Engineer: The target is ribonuclease VapC from the Terrabacteria group: MIVYLESSAAAKLLVEEPESAALVDFLTQLHEDDVVASAVLLETEMRRFAARVSLPQEDVTSLVDGVRLLRMGRKVFHTAGVLPGTDLRSLDALHLATAVLHEADVMVTYDRRLLAAASAVGLPSLSP

The starting minibinder is: FRLYPEEVSRHLRRFFALQGASMRARRAGAPESLQRSLAIQTRRALPDLAAALHQNEEERRRQ

Analyst: All structures and binding changes here are computed predictions, not measurements.

Engineer: Judge the binder mutant R13E: does binding to the target drop?

Analyst: Yes, predicted binding drops sharply. R13, in the binder's first helix, forms a salt bridge with target D59, whereas the mutant cannot be placed reliably on the target. Reversing the charge probably turns attraction into repulsion. The starting design remains the incumbent.

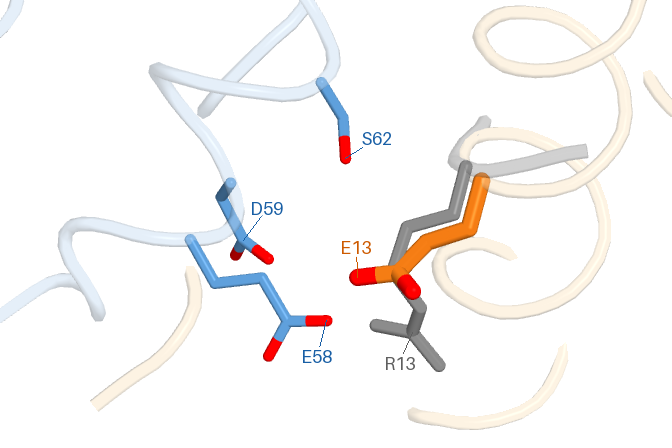
R13E laid onto the earlier design's pose, with the old side chain gray, the new one orange, and target E58, D59 and S62 blue. Dashes in these pictures mark polar contacts in a single prediction; the text follows the consensus of the predictions, so the two can differ.

Engineer: Does R27D bind more tightly than the incumbent?

Analyst: Yes, it is predicted to bind more tightly. In the first helix, binder R27 has no stable partner, while aspartate forms a salt bridge with target R68. That pairing apparently outweighs a lost hydrogen bond from binder R43 to the backbone of target L30. R27D is carried forward.

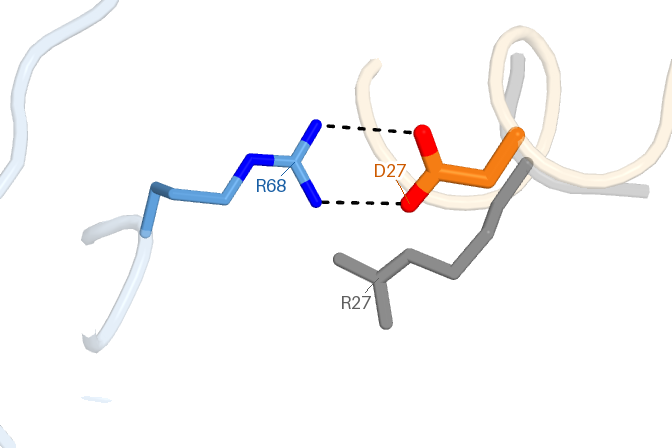
R27D with target R68.

Engineer: I'm curious whether A50Y leaves the target bound more firmly.

Analyst: No, far less firmly in the model, so A50 stays. This second-helix alanine grazes target V24, D25 and T28, while tyrosine presses against target A21, V24 and D25. Elsewhere, binder F1 moves from target V15 and V53 toward D59, S62 and L63, and binder R2 loses its backbone hydrogen bond with target E16. The ring may be too bulky to fit without shifting the binder.

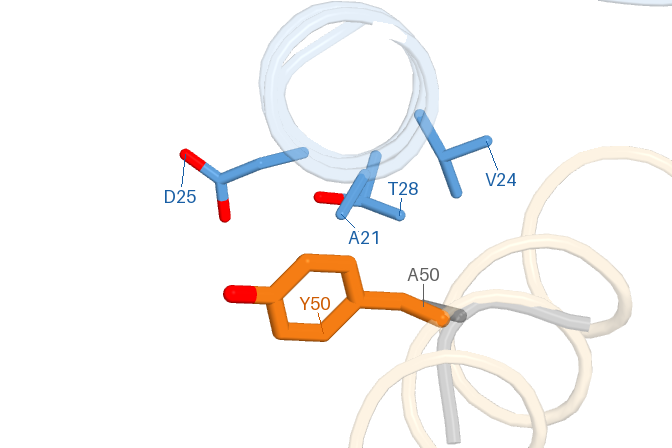
A50Y with target A21, V24, D25 and T28.

Engineer: Is F1M/R43E worth synthesizing if my goal is tighter binding?

Analyst: Probably not; predicted binding is about the same, and the incumbent stands. In the binder's opening loop, methionine keeps phenylalanine's contacts with target V15, F49 and V53, but not E17. In the second helix, the unengaged R43 becomes a glutamate near the like-charged target E32. Binder L3 gains target L55 and binder R13 bridges to target E58, while binder R60 loses packing against target E16. These effects may cancel.

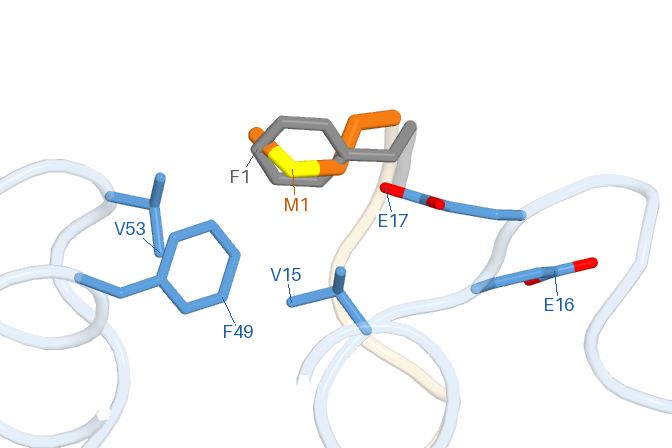
F1M with target V15, E16, E17, F49 and V53.

Engineer: Judge F1M/Q19R: does binding drop?

Analyst: No, it is predicted to hold steady, and neither substitution is kept. Binder M1 again lacks the contact with target E17. In the first helix, Q19 rests against target G66, whereas arginine reaches target V36 and hydrogen-bonds to the D34 backbone. Binder L3 and R13 gain contacts while Y4, L46 and H54 give some up, which suggests an even trade.

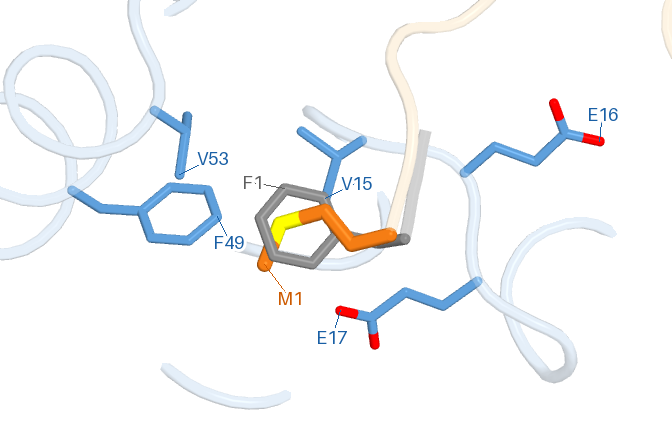
F1M beside target V15, E16, E17, F49 and V53.

Engineer: Does M23S bind more tightly than the incumbent?

Analyst: No, less tightly by the prediction, so M23 stays. From the binder's first helix, methionine lies across target G66, V67 and R68. Serine hydrogen-bonds to that arginine but is probably too short to cover the same surface. Even a new salt bridge from binder R13 to target E58 does not compensate.

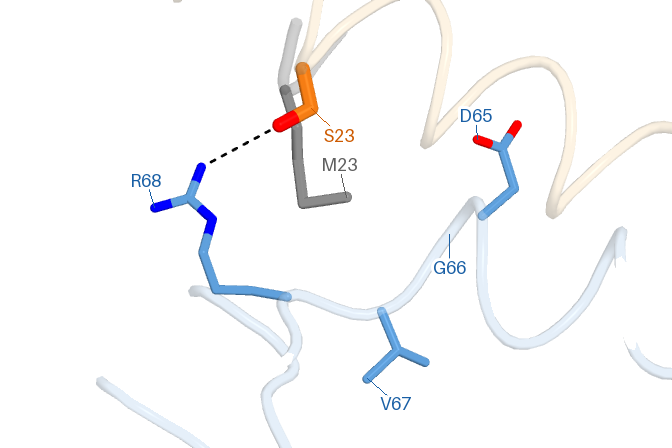
M23S with target D65, G66, V67 and R68.

Engineer: I wonder whether L12I/A17N holds the target more firmly.

Analyst: Yes, far more firmly in the model, and it becomes the incumbent. Both positions lie in the binder's first helix. Isoleucine, like leucine, only brushes target L13. Alanine skims target D65, whereas asparagine's amide hydrogen-bonds to target S62. Binder L3 also gains target L55, and binder R13 bridges to target E58. The new hydrogen bond is a plausible contributor, but neither substitution appears alone, so the credit belongs to the pair.

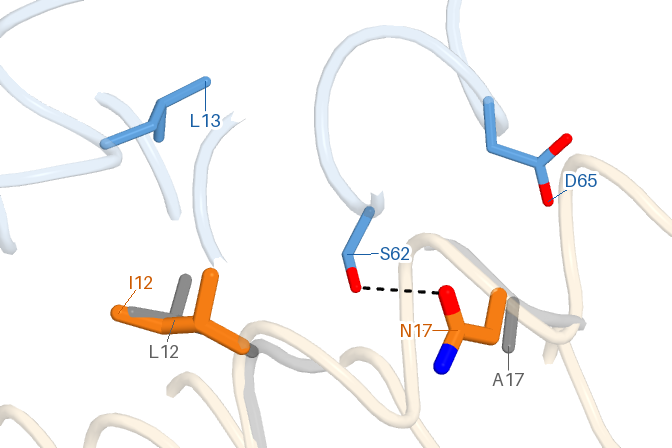
L12I/A17N with target L13, S62 and D65.

Engineer: Is F16R worth synthesizing for tighter binding?

Analyst: No, it is expected to bind much worse, and F16 is retained. This first-helix ring nestles against target L13, S62, L63 and G66. With arginine, no dependable bound arrangement emerges. A patch lined with leucines probably suits an aromatic ring far better than a charge that must shed its water.

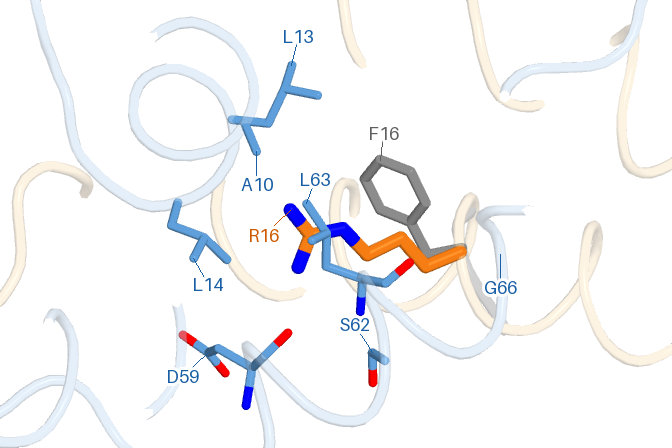
F16R laid onto the earlier design's pose, with target residues including L13, S62, L63 and G66.

Engineer: Judge A21R/D27M: does binding drop?

Analyst: Yes, computed binding falls steeply, and the incumbent stands. In the binder's first helix, A21 lightly touches target D65, and arginine finds no lasting partner. Methionine replaces binder D27's salt bridge to target R68 with a glancing contact. Losing that bridge is a likely cause, consistent with R27D, though A21R may contribute.

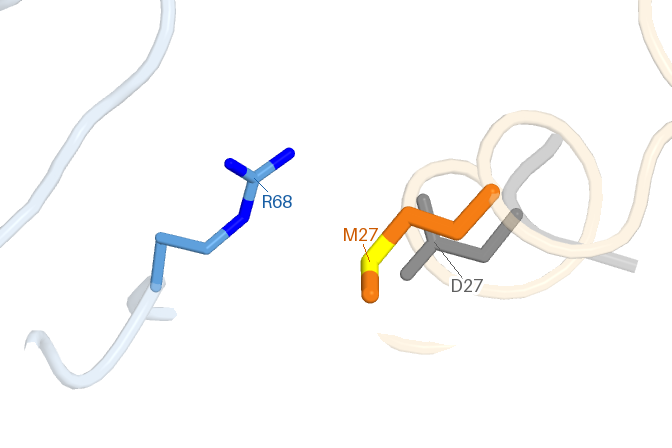
D27M with target R68.

Engineer: Does F1Y/R13M bind more tightly than the incumbent?

Analyst: No, it is predicted to bind far less tightly and is set aside. Tyrosine keeps the binder loop's contacts with target V15, E17 and V53 but loses F49. Binder M13 lies against target D59, S62 and L63, yet cannot form arginine's salt bridges with target E58 and D59. Contacts also shift at binder F16, Q19 and L53. The missing charge fits the R13E result, but tyrosine's share cannot be separated.

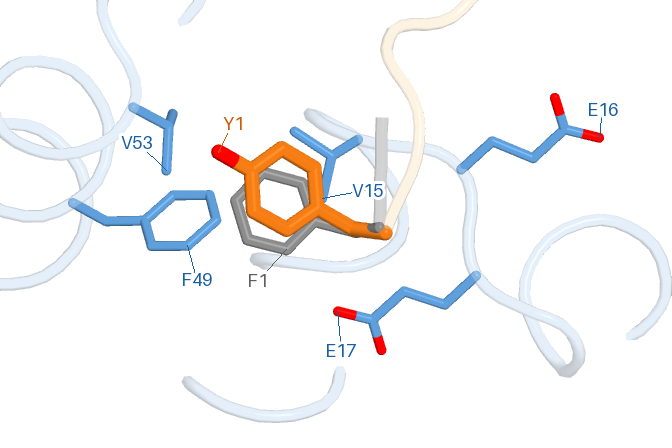
F1Y with target V15, E16, E17, F49 and V53.

Engineer: I'm curious whether H54F gives a firmer hold.

Analyst: No, the modelled hold is weaker, so H54 stays. This second-helix histidine sits against target D25 and hydrogen-bonds to it, while phenylalanine makes no persistent contact. Binder Y4 also loses hydrogen bonds to the backbone of target K12 and V15, and binder L53 leaves target A21. The aspartate probably needs a polar partner.

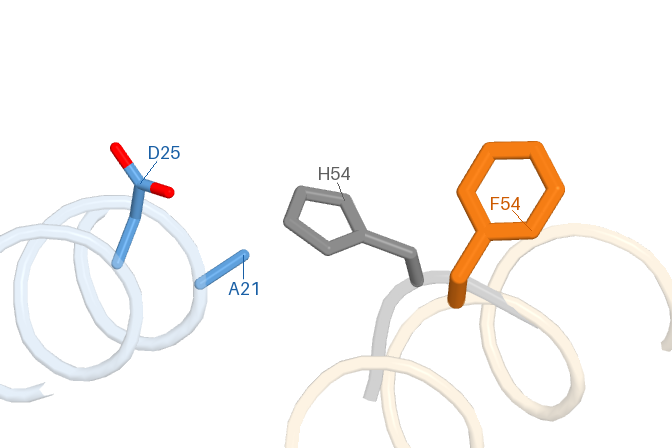
H54F with target A21 and D25.

Engineer: Is F1M alone worth synthesizing for tighter binding?

Analyst: Probably not; predicted binding looks unchanged, and F1 stays. Methionine loses target E17 but still covers target V15, F49 and V53. A flexible hydrophobic chain seems to serve this patch about as well as the ring.

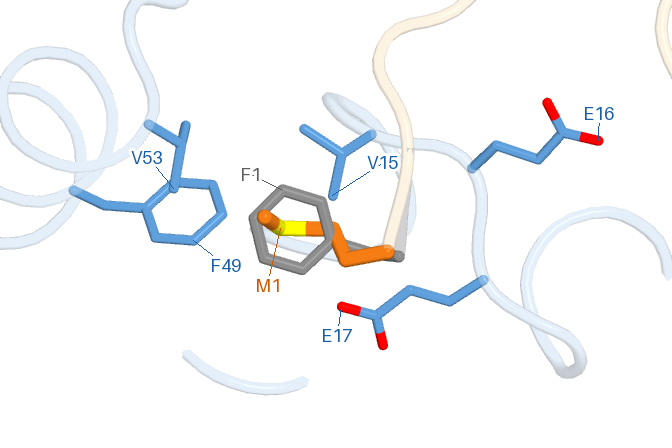
F1M among target V15, E16, E17, F49 and V53.

Engineer: Judge P47L: does binding drop?

Analyst: No, predicted binding climbs, and P47L is carried forward. Proline in the binder's second helix makes no consistent contact, whereas leucine rests against target T28. Binder R43 also gains a hydrogen bond to that threonine's backbone. The added packing may help, as may restoring the backbone NH that proline cannot offer a helix.

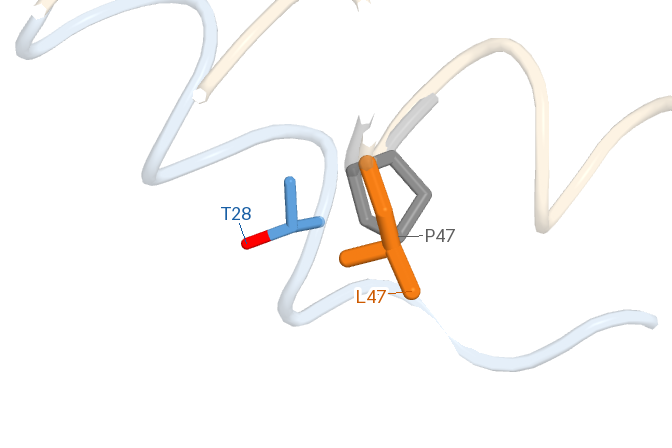
P47L with target T28.

Engineer: Does R26A bind more tightly than this incumbent?

Analyst: No, about as tightly in the model, so R26 stays. Alanine removes a salt bridge from the binder's first helix to target E32 and adds no contact. That bridge apparently contributes little, perhaps because water competes for both charges.

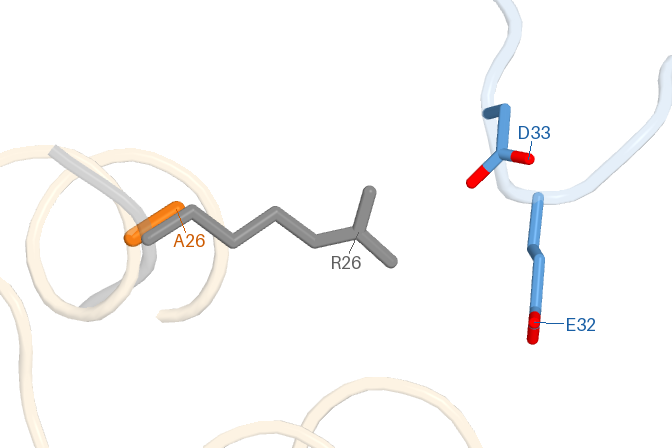
R26A with target E32 and D33.

Engineer: I wonder whether F1M holds the target more firmly now that binder L47 is present.

Analyst: No, the predicted hold is about equal, and the incumbent stands. Methionine again keeps target V15, F49 and V53 and gives up E17, suggesting that the nonpolar contacts matter most here.

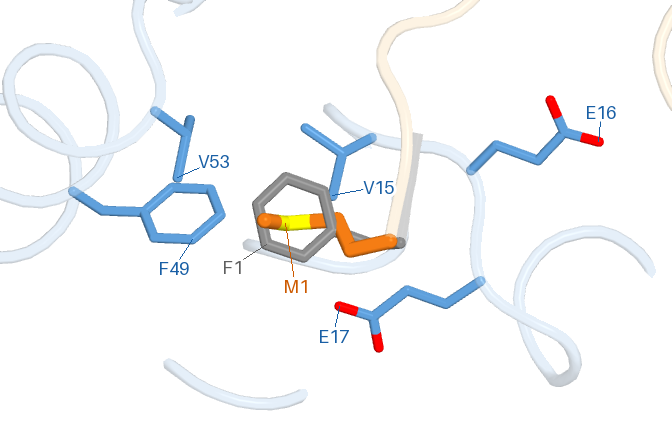
F1M near target V15, E16, E17, F49 and V53.

Engineer: Is L3V/G20H worth synthesizing for tighter binding?

Analyst: Probably not; computed binding hardly moves, and neither is kept. In the binder's loop, valine gives up leucine's packing against target L55 and only grazes target E16. In the first helix, glycine skims target D65 and G66, while histidine leans on D65 and hydrogen-bonds to its backbone. Binder R13 loses its bridge to target E58 and contact with S62, and binder Q19 its hydrogen bond to target G66. Gains and losses may balance.

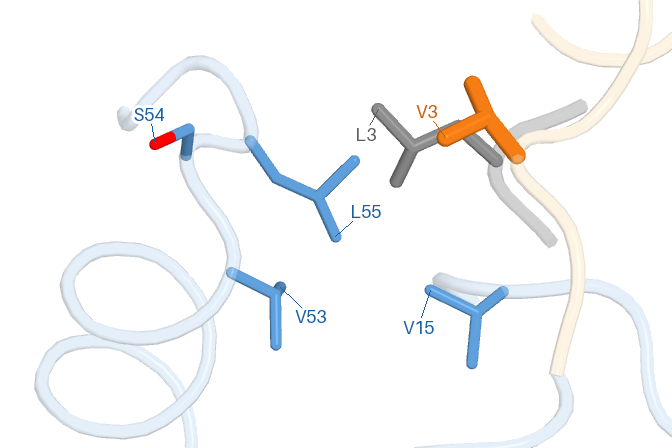
L3V with target V15, V53, S54 and L55.

Engineer: Judge A39H: does binding drop?

Analyst: No, it is expected to hold steady, and A39 stays. At this second-helix position, alanine and histidine both lie against target E32, so the larger side chain seems to add nothing useful.

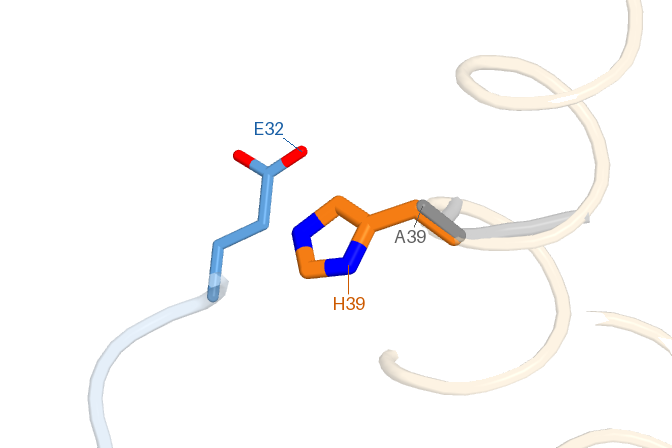
A39H with target E32.

Engineer: Which design is best overall?

Analyst: The one carrying L12I/A17N/R27D/P47L, predicted to bind far better than the start: FRLYPEEVSRHIRRFFNLQGASMRARDAGAPESLQRSLAIQTRRALLDLAAALHQNEEERRRQ

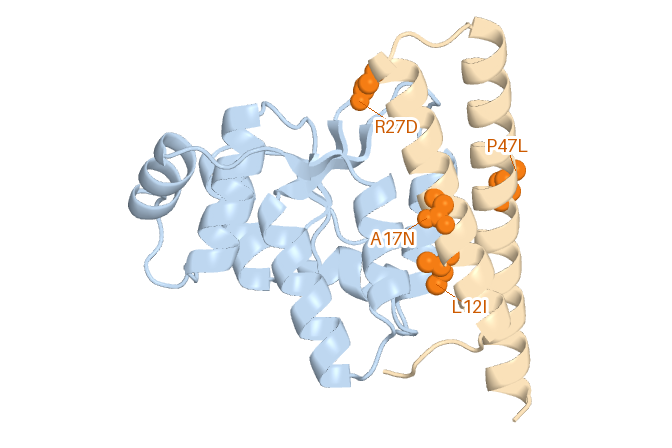
The final complex, with the target pale blue, the binder pale orange, and side chains that differ from the start as orange spheres.

Engineer: What does this target want from a binder?

Analyst: The predictions favor hydrophobic anchors flanked by complementary charges. Binder F16 covers target L13 and L63, binder M23 spans target G66 to R68, and binder position 1 accepts phenylalanine or methionine against target V15, F49 and V53. Leucine is preferred to proline at binder 47, joining binder L46, L49 and L53 along the target helix from A21 to T28.

For polar contacts, they favor a positive side chain at binder 13 facing target E58 and D59, a negative one at binder 27 facing target R68, and a hydrogen-bonding one at binder 54 facing target D25. Binder N17, which reaches target S62, is favored together with binder I12.

On the binder, they argue against reversing or removing the charges at 13 and 27, putting arginine at 16, shrinking 23 to serine, making 54 nonpolar, or crowding the small site at 50 with a large ring.